# Redesigning a nanobody against a MerR family regulator

The target is a MerR family transcriptional regulator from Actinomycetota, possibly one domain of it.

Target sequence: MNADRHTGPAGRDLAAEQAVELTVVARQAGVKIVHVRRYLEFGLFEPHPAAVAETPRFDPSSAARVARAERLRRDLGLNYAGAVLACELLDRISELKARL

Starting nanobody, numbered sequentially along its chain: QVQLQESGGGLVQAGESLRLSCAASGGTFSILVMGWFRQAPGKEREFVASIRLLTGRTYAMDFVKGRFTISRDNSKNTLYLQMNSLKPEDTAVYYCAASPRFFRSSDPSDYDYWGQGTQVTVSS

Here is the predicted structure of the unmutated complex.
């Protein structure tokens, strides 16, 4: 079984077909697009690698990451870099707990 | 203060591999980002890859994805660049860089500390 799946001649997979535009990420996160673009610049989330649309597309789970970063930025008074770092540290903590 | 020293450069044939090392010393606990840049003759310094030291998150330019891997040792005092499937176009002086600031990691102006560089030459 390979997650090869659906990448027939069109070069897509099912995950790529579920990918959304940045404006959708912003709407789902409840975060203004200007902030979402800053989080993208810092690498909080990335374009879906298999998406073939003219504009970059993103996994829908990106909205939850953006919402978390924005809450941290606003509630703790962090700049964008601090909010992204905080999210990455929380991910790292989760990874380490999973190995216990 | 922070001092960076690259090693591991040299002459290799196309298709071969090379591993660059960067030893960091002096005040290194404050460093948040390290990265590799390269500069071919007559060209501007070009971002290759970076790593955020606290999280291990890496970034690399598209032209090297799948071929180059940035990493660090457990002590976090040594940065590596594993370069596989080398091409003549990879010929350049490779520089190690570090920053105490958490910024876009691809801009050379974000990096405060630089090594002297190590020459990598890939012949066909």
């Amino acid at each position: 079984m390979n997650a090869d799946r659906h990448t027939g001649p069109a070069g897509r997979d099912l995950a790529a077909e579920q990918a959304v535009e940045l404006t959708v990420v912003a709407r789902q996160a409840g975060v203004k697009i200007v902030h979402v673009r800053r989080y993208l610049e810092f690498g909080l989330f990335e374009p879906h690698p298999a998406a073939v649309a003219e504009t970059p597309r993103f996994d829908p789970s990106s909205a939850a990451r953006v919402a978390r970063a924005e809450r941290l930025r606003r509630d703790l008074g962090l700049n964008y870099a601090g909010a992204v770092l905080a999210c990455e540290l929380l991910d790292r903590i989760s990874e380490l707990k999973a190995r216990l | 203060q922070v001092q960076l020293q690259e090693s591991g450069g040299g002459l290799v044939q196309a298709g071969e591999s090379l591993r660059l090392s960067c030893a960091a010393s002096g005040g290194t606990f404050s460093i948040l980002v390290m990265g590799w840049f390269r500069q071919a003759p007559g060209k501007e310094r070009e971002f290759v890859a970076s790593i955020r030291l606290l999280t291990g998150r890496t970034y690399a330019m598209d032209f090297v994805k799948g071929r180059f891997t940035i990493s660090r040792d457990n002590s976090k005092n040594t940065l590596y660049l594993q370069m596989n499937s080398l091409k003549p176009e990879d010929t350049a002086v490779y520089y190690c860089a570090a920053s105490p600031r958490f910024f876009r990691s691809s801009d050379p102006s974000d990096y405060d500390y630089w090594g002297q560089g190590t020459q990598v030459t890939v012949s066909s």

Every structure and binding verdict here comes from computation, not experiment.

## Contacts from CDR2 and CDR3

The nanobody's Y59, in CDR2, only grazes target E46. What does Y59T do?

Prediction: The variant is less likely to bind, by the model, which finds no reliable placement for it. So faint a contact does not explain the loss.

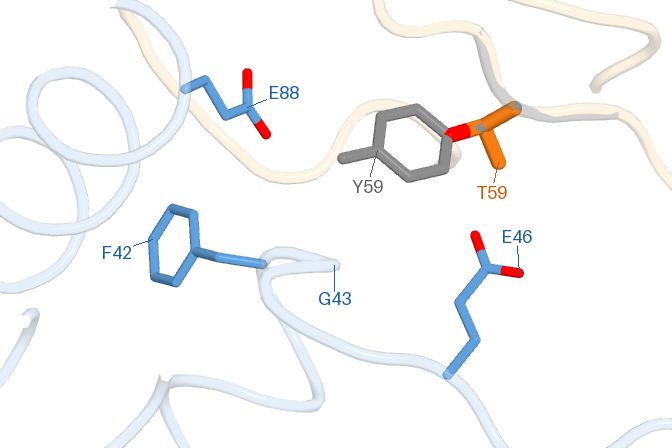
Y59T overlaid on the earlier pose near target E46, with the old side chain gray, the new one orange and target residues blue. Only one of the repeated predictions is pictured each time, with dashes for its possible hydrogen bonds; the text follows the consensus of the predictions, so the two can differ.

In CDR3, F102 rests against target F42, A81, V84 and L85. How does F102K fare?

Prediction: Weaker binding is expected. No convincing pose emerges, probably because a charged lysine suits this hydrophobic patch poorly.

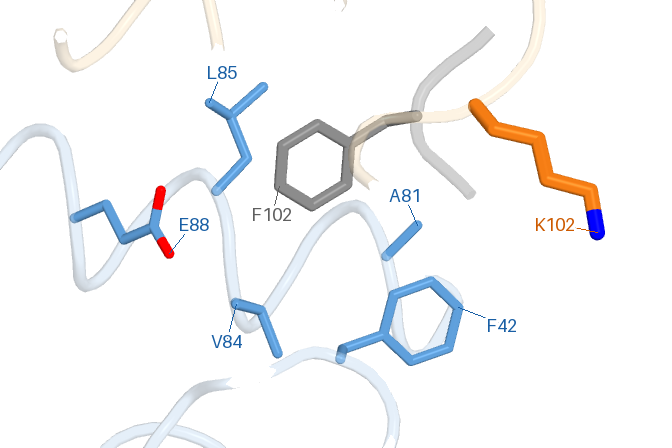
F102K overlaid on the earlier pose, by target F42, A81, V84 and L85.

CDR2's R52 hydrogen-bonds to the target's F42 backbone and forms a salt bridge with its E88. What follows from R52K?

Prediction: The variant is predicted to bind more tightly and becomes the incumbent. The pose shifts, and K52 bonds to the target's G43 backbone. Nanobody L54 now meets target L89, T55 meets R92, and R57 pairs with D91. The shorter side chain may allow a better seating of the whole loop.

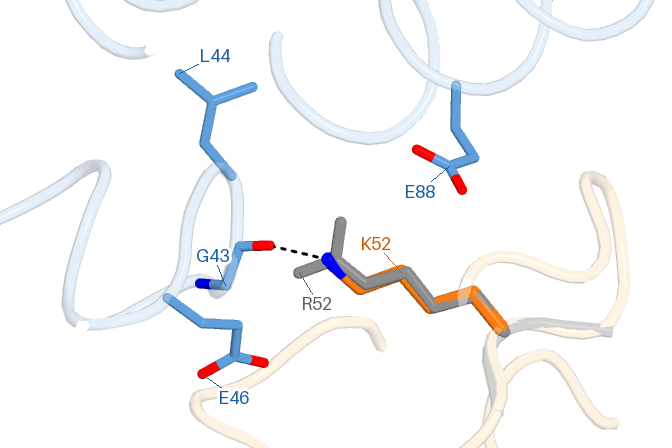
R52K near target G43, E46 and E88, with the old binder overlaid on the new pose.

Nanobody R57 forms salt bridges with target E88 and D91, though it lies near positive R65. In CDR3, R104 shares a backbone hydrogen bond with target E41. What about R57S+R104P?

Prediction: Binding is far less likely, by the model, and no dependable pose remains. Serine cannot form salt bridges and proline lacks a backbone NH, so either mutation could be responsible.

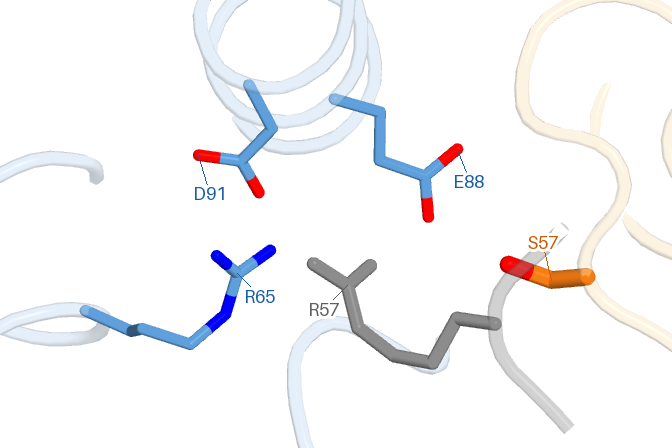
R57S beside target R65, E88 and D91.

## Around the target's hydrophobic patch

The incumbent's F102 contacts target V84, L85 and E88, while its F103 lies against target F42. How does F102Y+F103Y compare?

Prediction: The pair is predicted to bind more weakly. Y102 hydrogen-bonds to target E88 but leaves V84, and Y103 stays on F42. The pose shifts, costing K52 its bond to target G43. The new hydrogen bond may not repay the disturbed packing.

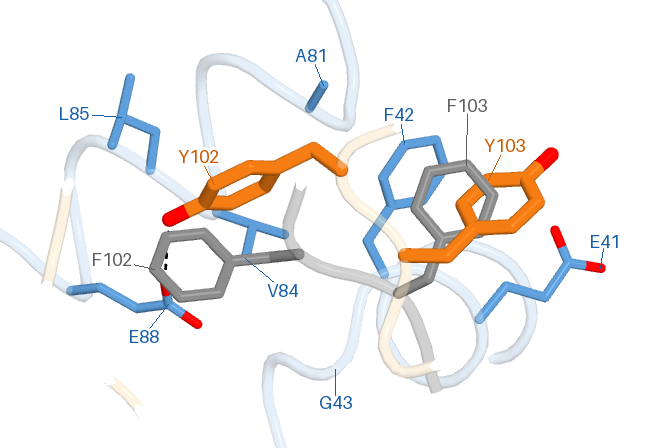
F102Y+F103Y among target F42, V84, L85 and E88.

CDR2's L54 touches target L89, near F102's patch. What happens with L54H+F102L?

Prediction: This variant is less likely to bind, by the model. H54 trades target L89 for L85 and a hydrogen bond to E88, while L102 keeps V84 and L85 but misses E88. Nanobody T55 and R57 lose their polar links to E88, which may contribute, though neither mutation can be singled out.

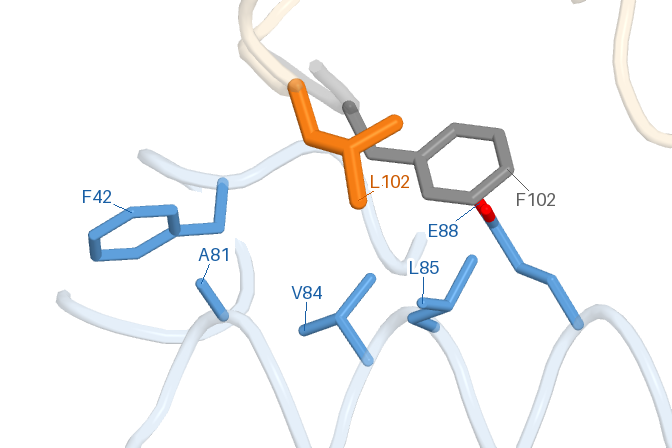
F102L beside target F42, V84, L85 and E88.

Again nanobody L54 starts on target L89, and F103 on target F42. What does L54I+F103N bring?

Prediction: Tighter binding is predicted, making this the incumbent. I54 packs against target E88, L89 and R92, N103 only brushes the surface, and K52 gains a salt bridge to target E46. Broader packing and the new charge pair could both help, but the two mutations share the credit.

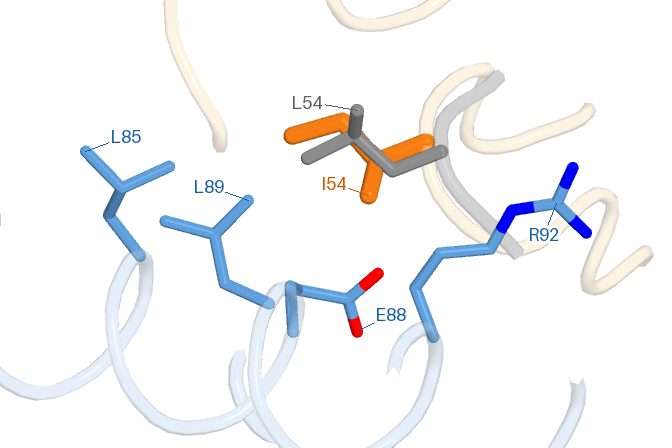
L54I against target L85, E88, L89 and R92.

## The target's E46 loop

Nanobody K52 now holds target G43 and E46. Y59 lies along target E46, P47 and P49, hydrogen-bonding to the P47 backbone. What comes of K52T+Y59K?

Prediction: The variant is predicted to bind much more weakly. The model cannot place it with confidence, plausibly because two grips on one loop are altered at once.

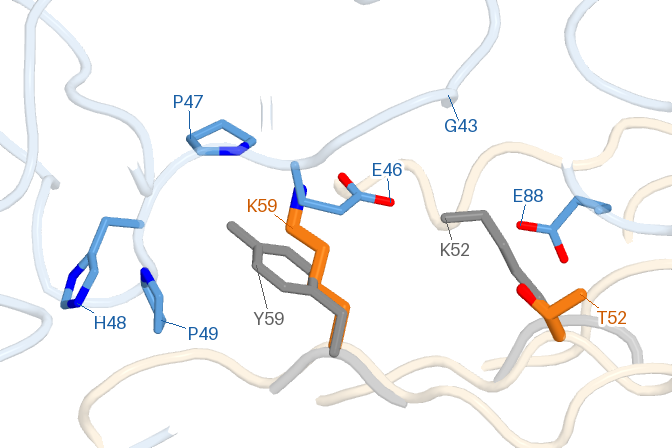
K52T+Y59K overlaid on the earlier pose, near target G43, E46, P47 and P49.

CDR3's S105 hydrogen-bonds to target E46. How does S105N do?

Prediction: By the model, it is far less likely to bind. N105 still bonds to E46, so the contacts leave this large drop unexplained.

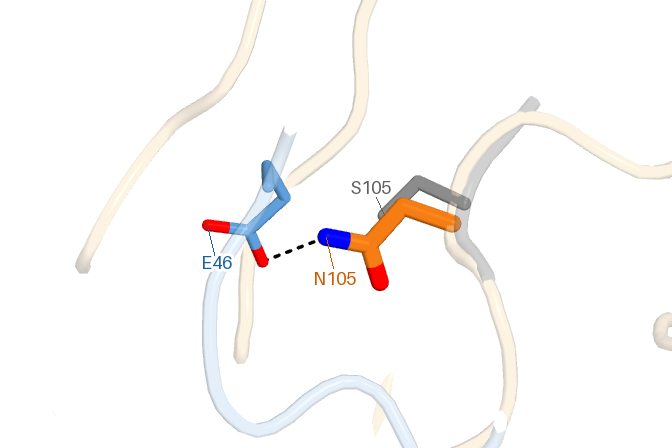
S105N beside target E46.

K52 links the nanobody to target G43 and E46. What does K52R do in this setting?

Prediction: Much weaker binding is expected. R52 returns to target F42 and E88, and the pose shifts. Nanobody I54 loses target L89 and R92, and R57 loses D91. As in the earlier comparison, lysine appears to seat CDR2 better.

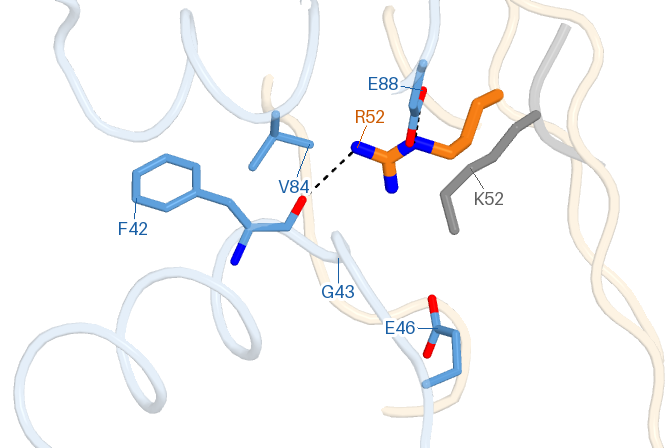
K52R among target F42, G43, E46 and E88.

## The target's E88 helix

CDR2's T55 packs against target E88 and hydrogen-bonds to it. What is the effect of T55S?

Prediction: The variant is predicted to bind more tightly and takes over as incumbent. S55 keeps both contacts and adds a backbone hydrogen bond to E88, although I54 leaves target R92 and R57 loses its salt bridge with E88. Dropping the methyl group may let the loop approach more closely.

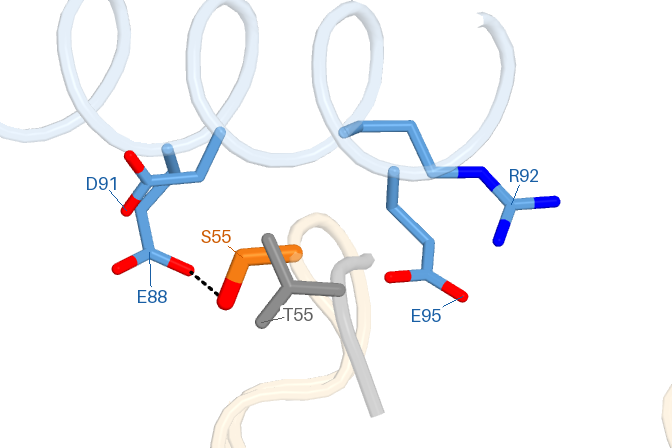
T55S near target E88, D91 and R92.

## Around target E41 and E46

Nanobody R104 leans on target E41, and their backbones share a hydrogen bond. What does R104M change?

Prediction: The variant is about as likely to bind, by the model, so the incumbent stays. M104 contacts target E46 instead. K52 gains a salt bridge with target E88 while Y59 loses packing on P47, and such exchanges may cancel.

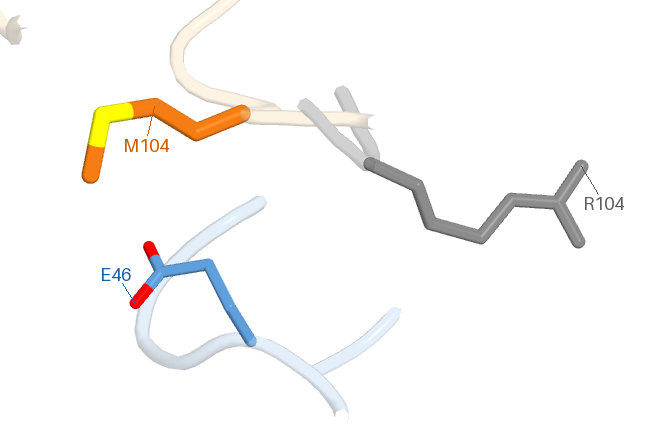
R104M by target E46, with the old binder overlaid on the new pose.

The incumbent's S105 still hydrogen-bonds to target E46. What about S105D?

Prediction: It is predicted to bind more weakly. The bond gives way to two neighboring negative charges, which probably repel, and S55 loses its backbone bond to target E88.

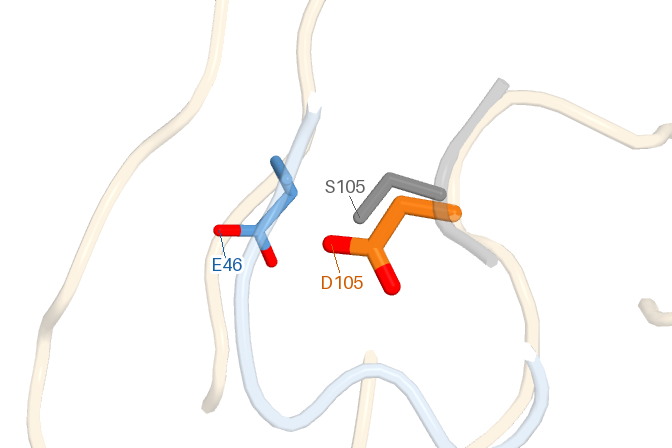
S105D beside target E46.

Nanobody R104 touches target E41, whereas S109, also in CDR3, has no lasting contact. How does R104M+S109K fare?

Prediction: Expected binding is essentially unchanged, and neither mutation is kept. The contacts shift as with R104M alone, and K109 finds no steady partner, suggesting it adds little.

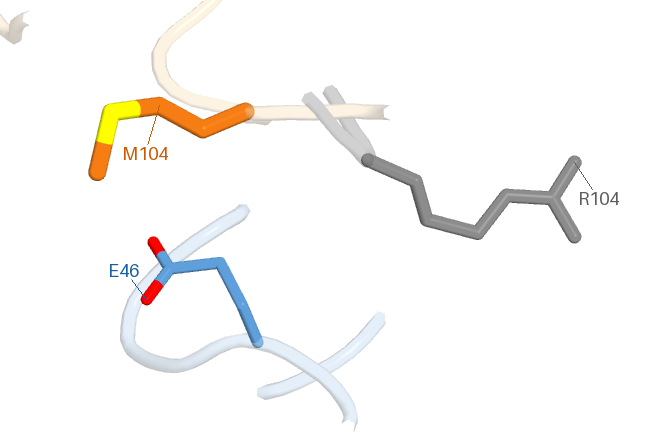
R104M near target E46, with the old binder overlaid on the new pose.

Nanobody Y59 covers target E46, P47 and P49 and bonds to the P47 backbone. What follows from Y59M?

Prediction: The model rates this variant less likely to bind. M59 keeps E46 and P49 but loses P47 entirely. Methionine lacks both the flat ring and the hydroxyl that seem to suit this loop.

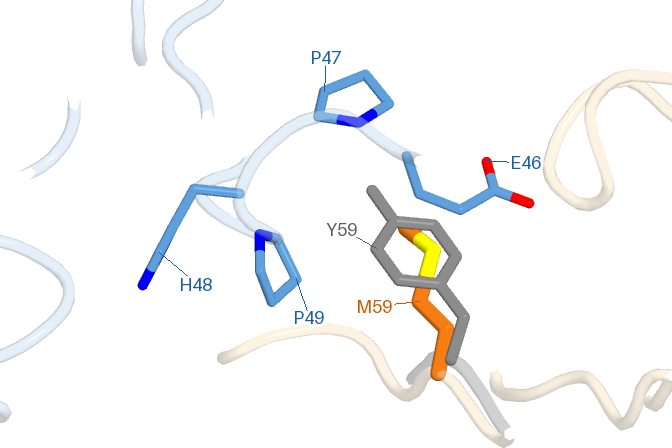
Y59M along target E46, P47, H48 and P49.

CDR3's P100 has no consistent contact with the target. What does P100R do?

Prediction: Modelled binding stays about the same, and the incumbent stands. R100 also makes no steady contact, which probably explains the indifference.

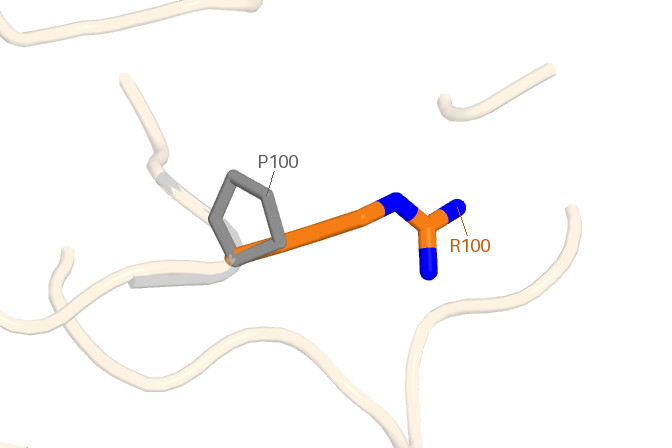
P100R, with no target residue near enough to draw.

## What this target wants

The best design carries R52K+L54I+T55S+F103N. It has a confidently modelled interface and is predicted to bind much more tightly than the starting nanobody.

Final sequence: QVQLQESGGGLVQAGESLRLSCAASGGTFSILVMGWFRQAPGKEREFVASIKLISGRTYAMDFVKGRFTISRDNSKNTLYLQMNSLKPEDTAVYYCAASPRFNRSSDPSDYDYWGQGTQVTVSS

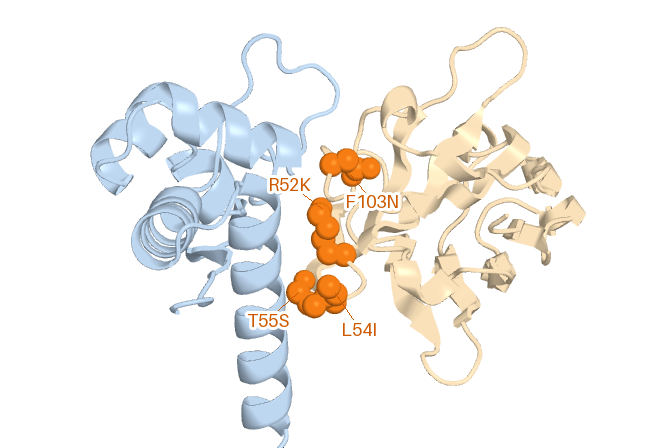
The whole final complex, with the target pale blue, the nanobody pale orange and side chains that differ from the start as orange spheres.

The predictions favor a CDR2 that spans the target's E46 loop and E88 helix. On the loop side, that means lysine at nanobody position 52, pairing with target E46, and tyrosine at 59, lying along target P47 and P49. On the helix side, they favor a small serine at 55, bonding to target E88. Isoleucine at 54 against target L89 and arginine at 57 opposite target D91 also fit, though neither was tested alone.

In CDR3, the predictions favor phenylalanine at 102 on the target's F42, V84 and L85 patch, and serine at 105 beside target E46. Position 103 need not be aromatic, at least alongside I54, and positions 100, 104 and 109 tolerate some change.

They argue against arginine at 52, threonine or methionine at 59, lysine at 102, and asparagine or aspartate at 105.